A nanobody against a YubB ferredoxin-like domain

The surface we are looking at is mostly beta strand, on a YubB ferredoxin-like domain-containing protein from Sulfobacillus. It mixes acidic, basic and hydrophobic side chains, and a nanobody of 118 residues covers it.

Here is the target, which may be one domain of the full protein: MPNWCTNTLTITGPSSLVSQWAQTMQGSSVSWPDAGDADVVPAVLPLCFHRGVPIPADIVRQGFSPAGYDWCRRHWGTKWEPREFAENVPEVSVQPDGSATAFYRFDTAWSPPLAWLHTVAAHWPALTFALEYEEPDNAVSGDALWRDGQCVRRMAF

And here is the starting nanobody: QVQLQESGGGLVQAGGSLRLSCAASAAISSFKYVGWYRQAPGKERAAAAAADSRGRTDAADSVKGRFTISRDNAKNTVYLQMNSLKPEDTAVYYCAAGNGGLDRMDYWGQGTQVTVSS

Numbering runs sequentially along each chain, with no antibody scheme. Every structure and every effect on binding is computed, and none is measured. Each candidate carries mutations in the nanobody and is compared with the reference, the best design up to that point.

We begin in CDR3, with glycine 100 to histidine and leucine 102 to asparagine. Gly100 only grazes target Glu132. Leu102 packs against the target's Asp143, Arg153 and Met155, and its backbone hydrogen-bonds to Asp143. With these mutations, predicted binding weakens sharply, and no reliable complex emerges. Lost hydrophobic packing or a crowded loop could each be responsible.

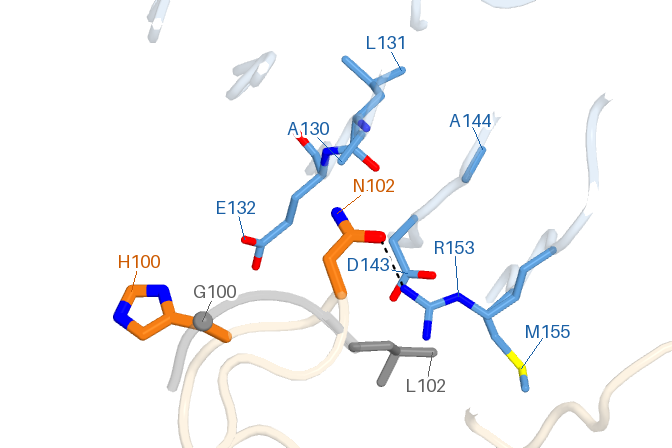
Leucine 102 to asparagine and glycine 100 to histidine near target Glu132, Asp143, Arg153 and Met155, with old side chains gray, new ones orange and target residues blue. In every panel, a dashed line is a polar contact in that particular model; a bond that most other predictions lack is treated as absent in the text.

Next come aspartate 58 to threonine, in CDR2, and leucine 102 to phenylalanine. Asp58 lies against target Met155 and Phe157 and hydrogen-bonds to the backbone of Ala156, while Leu102 sits beside Asp143 and Arg153. With both in place, modelled binding is much weaker than for the reference, and the pose is uncertain. Threonine may not reach that backbone, or the ring may be too bulky for leucine's place.

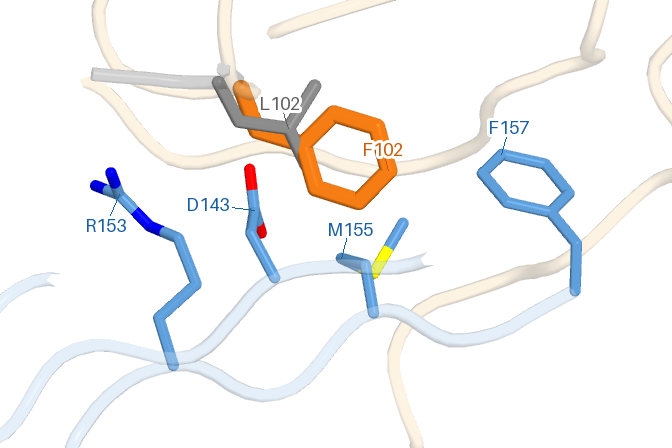
Leucine 102 to phenylalanine, with target Asp143, Arg153, Met155 and Phe157.

Now take tyrosine 33 to threonine, in CDR1, and glycine 100 to arginine. Tyr33 hydrogen-bonds to target Ser141 and packs against Phe157; Gly100 is just within reach of Glu132. The pair is a large predicted loss for binding, with no dependable placement of the nanobody. Arginine near a glutamate sounds attractive, but it may not fit, and threonine probably falls short of tyrosine's partners.

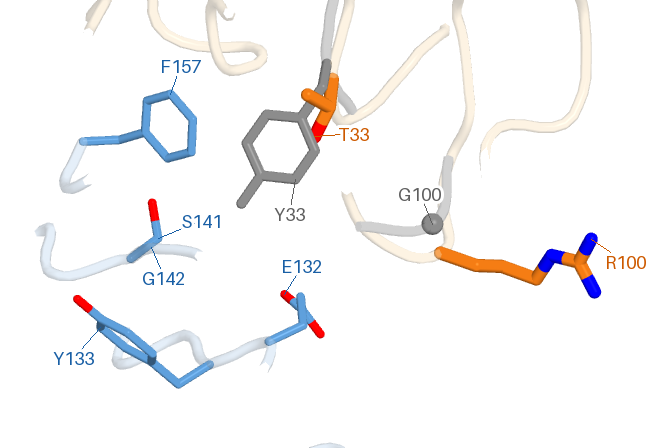
Tyrosine 33 to threonine and glycine 100 to arginine, with target Glu132, Ser141 and Phe157.

Our next candidate combines glycine 101 to lysine with leucine 102 to asparagine. These neighbours make backbone hydrogen bonds to the target's Glu132 and Asp143, respectively. With the two mutations, computed binding falls steeply, and the complex cannot be placed with confidence. Glycine allows backbone shapes that other residues resist, so lysine may distort this stretch, though asparagine could also contribute.

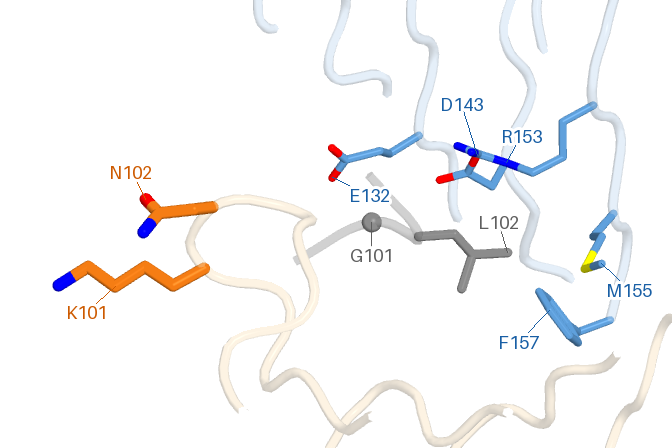
Leucine 102 to asparagine and glycine 101 to lysine, laid onto the earlier design's pose, with target Glu132, Asp143 and Arg153.

Consider alanine 50 to phenylalanine with aspartate 103 to phenylalanine. Ala50 rests on target Phe157. Asp103 touches target Leu145 and forms a salt bridge with Arg153, although it also sits near the like charge of Asp143. With both rings in place, binding is expected to be far weaker than for the reference. There is no trustworthy pose to inspect, but the salt bridge is necessarily gone, and a ring may overfill alanine's space.

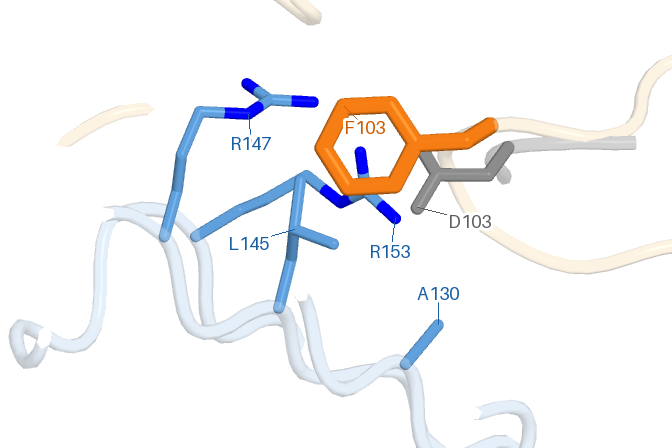
Aspartate 103 to phenylalanine, laid onto the earlier design's pose, with target Ala130, Leu145, Arg147 and Arg153.

Then we have tyrosine 33 to serine and leucine 102 to histidine. The tyrosine touches target Ser141 and Phe157, and the leucine touches Asp143, Arg153 and Met155. This combination is a heavy loss for modelled binding, and it leaves the docking unresolved. Both mutations give up hydrophobic surface, which may loosen two parts of the interface at once.

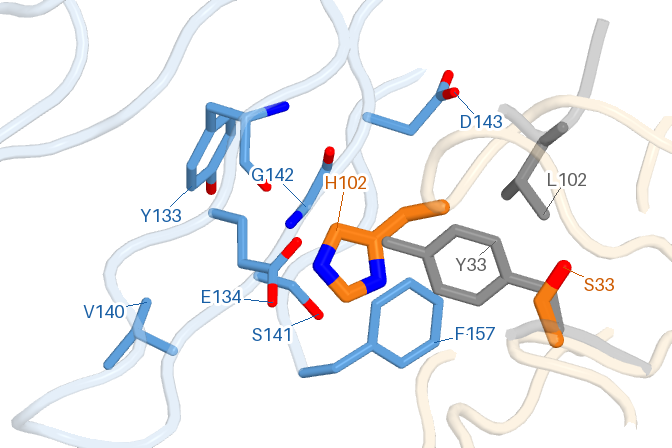
Leucine 102 to histidine and tyrosine 33 to serine, laid onto the earlier design's pose, with target Ser141, Asp143 and Phe157.

We turn to alanine 50 to isoleucine and glycine 101 to isoleucine. The alanine meets target Phe157, and the glycine's backbone bonds to Glu132. With these mutations, predicted binding drops a long way, and no convincing complex forms. My inference is that one or both sites lie too close to the target for a branched side chain.

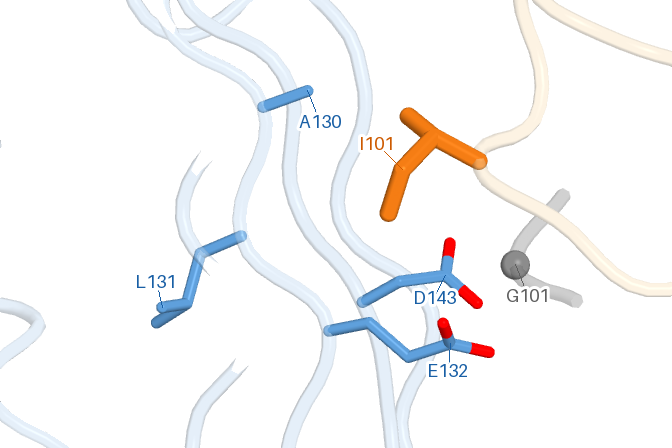
Glycine 101 to isoleucine, with target Ala130, Leu131, Glu132 and Asp143.

Within CDR2, we try aspartate 52 to serine and threonine 57 to glycine. Asp52 packs against target Phe157, while Thr57 only brushes Ala156 and Phe157. With these in place, predicted binding is stronger than for the reference. Ser52 and Gly57 touch the same partners as before, so the contacts do not explain the gain. Removing a negative charge beside an aromatic ring may help, as may a more pliable loop. Both mutations go forward in the new reference.

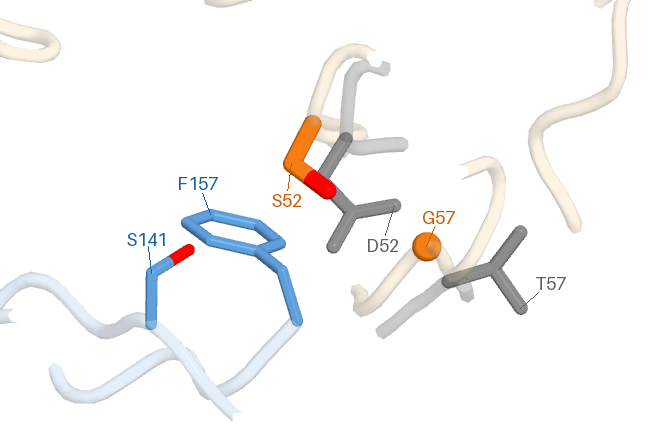
Aspartate 52 to serine and threonine 57 to glycine, with target Ser141 and Phe157.

On that background come glycine 101 to asparagine and aspartate 103 to tyrosine. Gly101 now only skims target Glu132, and Asp103 still pairs with Arg153, close to Asp143. The pair is a large computed loss for binding, without a credible pose. Any relief from the nearby like charge seems to be outweighed by losing the salt bridge, replacing the glycine, or both.

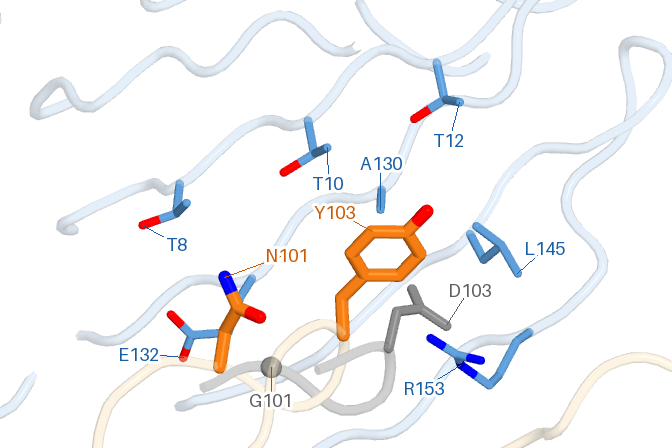
Aspartate 103 to tyrosine and glycine 101 to asparagine, with target Glu132, Leu145 and Arg153.

Next are tyrosine 33 to isoleucine and glycine 101 to arginine. In this reference, Tyr33 hydrogen-bonds to target Glu132 and packs against it and Phe157, while Gly101 has only that light touch on Glu132. With these mutations, modelled binding weakens greatly, and the nanobody finds no settled position. Isoleucine has no polar tip to offer, and arginine may be too much for the glycine's site despite its complementary charge.

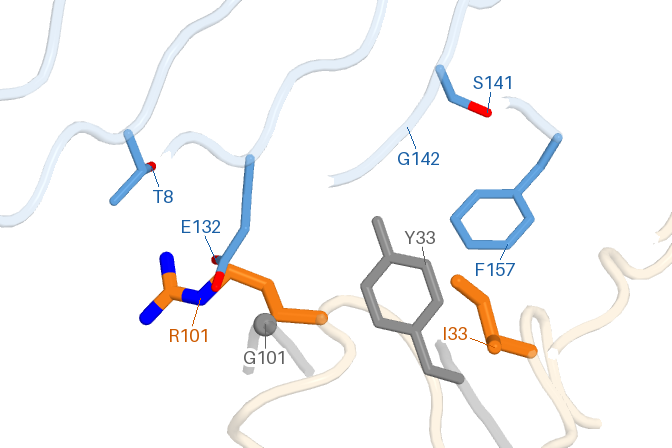
Tyrosine 33 to isoleucine and glycine 101 to arginine, with target Glu132, Ser141 and Phe157.

Now we pair alanine 51 to methionine with leucine 102 to asparagine. Ala51 hardly reaches target Phe157, and Leu102 packs against Asp143 and Arg153. With both in place, expected binding is weaker than for the reference. Met51 stays marginal. Asn102 hydrogen-bonds to target Arg153 and the backbones of Leu131 and Ala144, bonds to Asp143 through its own backbone, and packs on Asp143 and Ala144. The nanobody's Gly101 also regains its backbone bond to target Glu132. Why might all that fail to help? Burying a polar group means stripping away its water, and the new bonds may not repay that cost and the lost packing on Arg153. The methionine could share the blame.

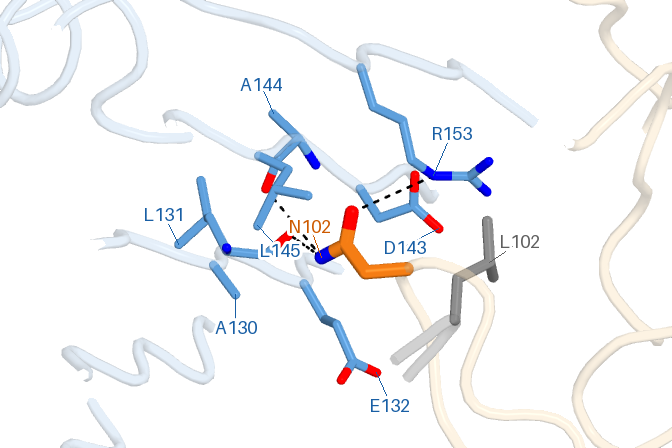
Leucine 102 to asparagine, with target Leu131, Asp143, Ala144 and Arg153.

Take alanine 50 to glycine and arginine 56 to threonine, where both original residues pack against target Phe157. Together they are a large predicted loss for binding. Gly50 barely reaches Met155 and Phe157, Thr56 barely reaches Phe157, and the nanobody's Leu102 loses its packing on target Arg153. Uncovering the phenylalanine seems to loosen the interface as far away as CDR3.

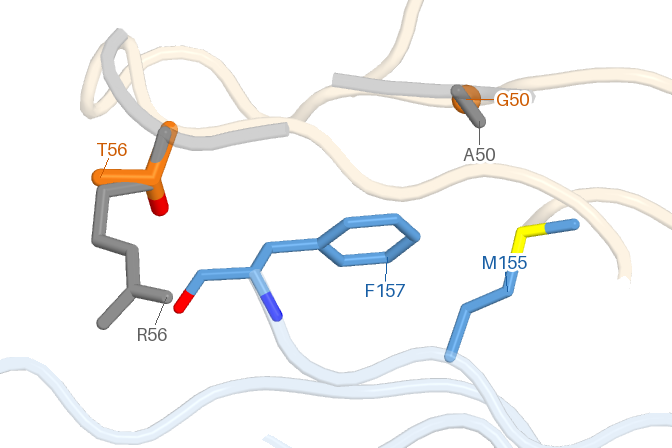
Alanine 50 to glycine and arginine 56 to threonine, with target Met155 and Phe157.

Then come serine 52 to asparagine and serine 53 to tyrosine. Ser52 lies against target Phe157, and Ser53 has no consistent partner. With these mutations, computed binding improves. Asn52 keeps the packing and adds a hydrogen bond to target Ser141, while Tyr53 packs against Glu134 and hydrogen-bonds to it. Longer side chains apparently reach polar partners that the serines miss, though we cannot divide the credit. This candidate becomes the reference.

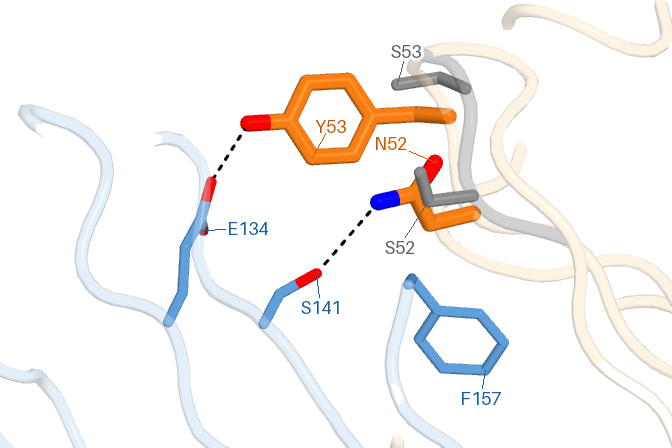
Serine 52 to asparagine and serine 53 to tyrosine, with target Glu134, Ser141 and Phe157.

In CDR3, we try leucine 102 to histidine and arginine 104 to leucine. Leu102 packs on target Asp143 and Arg153, with a backbone bond to Asp143, and Arg104 just grazes the target's Thr10 and Phe103. With these in place, predicted binding is far weaker than for the reference, and no pose is secure. Histidine may suit leucine's site poorly, and arginine's charge may matter near this acidic surface even without close contact.

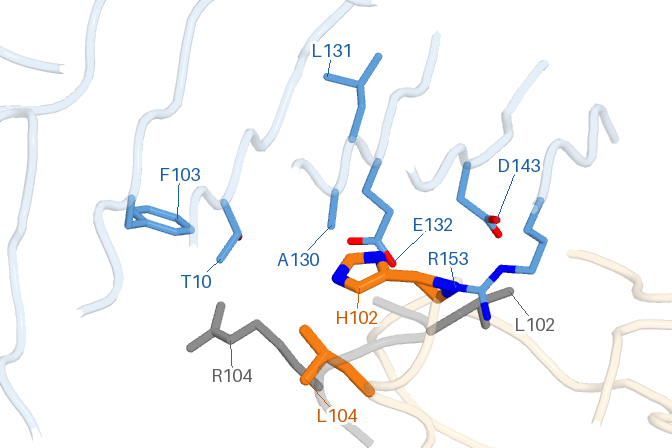
Leucine 102 to histidine and arginine 104 to leucine, with target Thr10, Phe103, Glu132, Asp143 and Arg153.

Next we have asparagine 52 to isoleucine and arginine 54 to isoleucine. Asn52 engages target Ser141 and Phe157, whereas Arg54 lightly touches Glu134, Pro136 and Ala139. The pair is a severe loss for modelled binding, with no reliable structure. Isoleucine cannot make asparagine's hydrogen bond, and branching close to the backbone may strain the loop at either position.

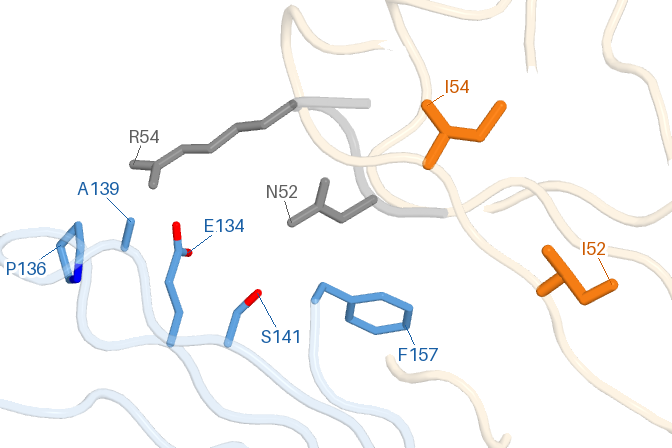
Asparagine 52 to isoleucine and arginine 54 to isoleucine, laid onto the earlier design's pose, with target Glu134, Ala139, Ser141 and Phe157.

Another candidate joins arginine 54 to isoleucine with arginine 56 to phenylalanine. Arg54 skims the target around Pro136, while Arg56 packs against Phe157 and hydrogen-bonds to the backbone of Ala139. With these mutations, expected binding weakens markedly, and the pose is again in doubt. A ring could pack but cannot donate that hydrogen bond, and the pair removes positive charge facing an acidic target.

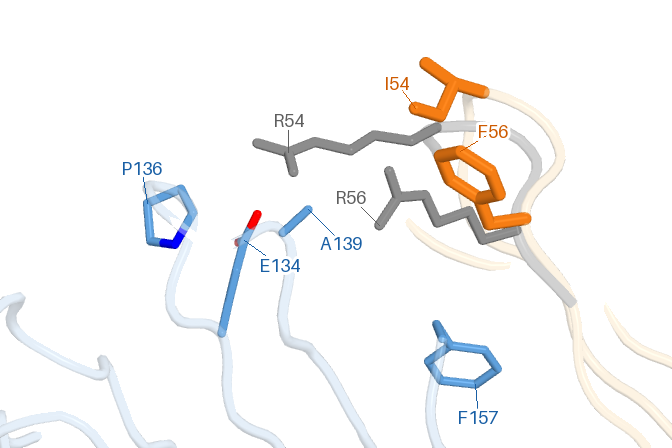
Arginine 56 to phenylalanine and arginine 54 to isoleucine, laid onto the earlier design's pose, with target Glu134, Pro136, Ala139 and Phe157.

Now consider leucine 102 to threonine and arginine 104 to histidine. The leucine sits against target Asp143 and Arg153, and the arginine brushes the target's Thr10 and Phe103. With both in place, computed binding is much weaker than for the reference, with no dependable complex. Threonine may underfill leucine's space, and histidine is shorter than arginine and mostly uncharged.

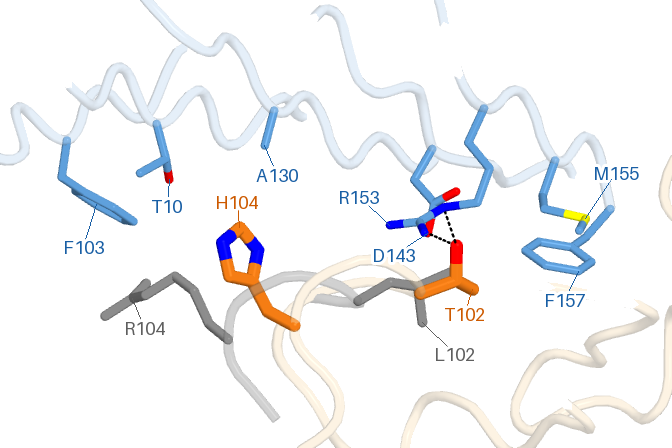
Leucine 102 to threonine and arginine 104 to histidine, with target Thr10, Phe103, Asp143 and Arg153.

We come to tyrosine 33 to arginine and arginine 54 to leucine. Tyr33 hydrogen-bonds to target Glu132 and packs on it and Phe157; Arg54 grazes Glu134, Pro136 and Ala139. The pair is a predicted gain for binding. Arg33 keeps the packing on Phe157, forms salt bridges with Glu134 and Asp143, and hydrogen-bonds to the backbone of Gly142. Leu54 only brushes Ala139. Elsewhere in the nanobody, Lys32 gains packing on target Glu134, Gly101 bonds to Glu132 through its backbone, and Arg104 forms a salt bridge with Glu132, although Tyr53 loses its hydrogen bond to Glu134. The likely reading is that positive charge now sits among the target's acids, but neither mutation is tested alone. Both are kept.

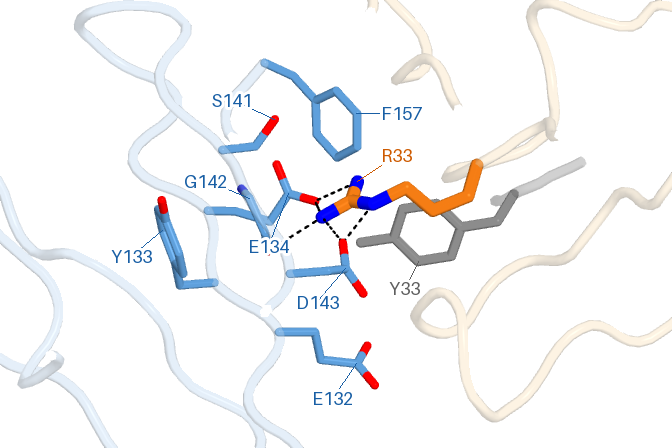
Tyrosine 33 to arginine, with target Glu132, Glu134, Gly142, Asp143 and Phe157.

That candidate is the best overall, with a confidently modelled interface and predicted binding far better than at the start. It differs from the starting nanobody by Arg33, Asn52, Tyr53, Leu54 and Gly57.

Here is its sequence: QVQLQESGGGLVQAGGSLRLSCAASAAISSFKRVGWYRQAPGKERAAAAAANYLGRGDAADSVKGRFTISRDNAKNTVYLQMNSLKPEDTAVYYCAAGNGGLDRMDYWGQGTQVTVSS

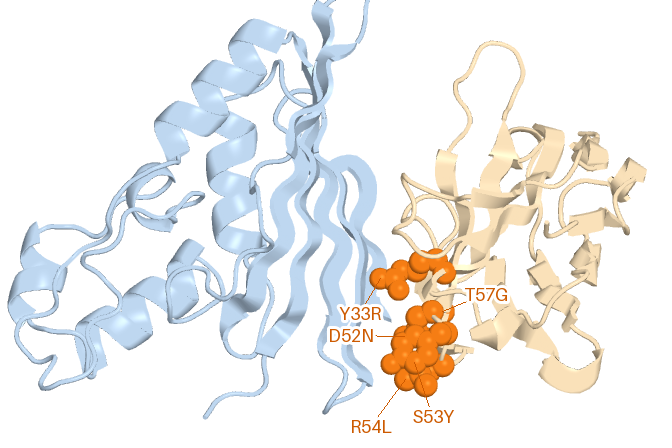
The whole final complex, with the target pale blue, the nanobody pale orange and the side chains that differ from the start as orange spheres.

So what does this target want? Since the mutations come in pairs, each preference is an inference. The predictions favor positive charge facing the target's Glu132, Glu134 and Asp143, supplied by the nanobody's Lys32, Arg33 and Arg104. They favor keeping target Phe157 covered, with a small alanine at nanobody position 50 and with Arg33, Asn52, Arg56 and Asp58, whose polar ends also bond to the target's Gly142, Ser141, Ala139 and Ala156, respectively. In CDR3 they favor glycines at 100 and 101, a leucine at 102 against target Asp143 and Arg153, and an aspartate at 103 to pair with Arg153. Nanobody positions 53, 54 and 57 appear to leave some freedom.

The predictions argue against short side chains at nanobody position 33, enlarging or removing the side chain at 50, adding bulk at the CDR3 glycines, and putting polar or aromatic residues at 102. Above all, they argue against trading an engaged charge or hydrogen bond for hydrophobic bulk alone.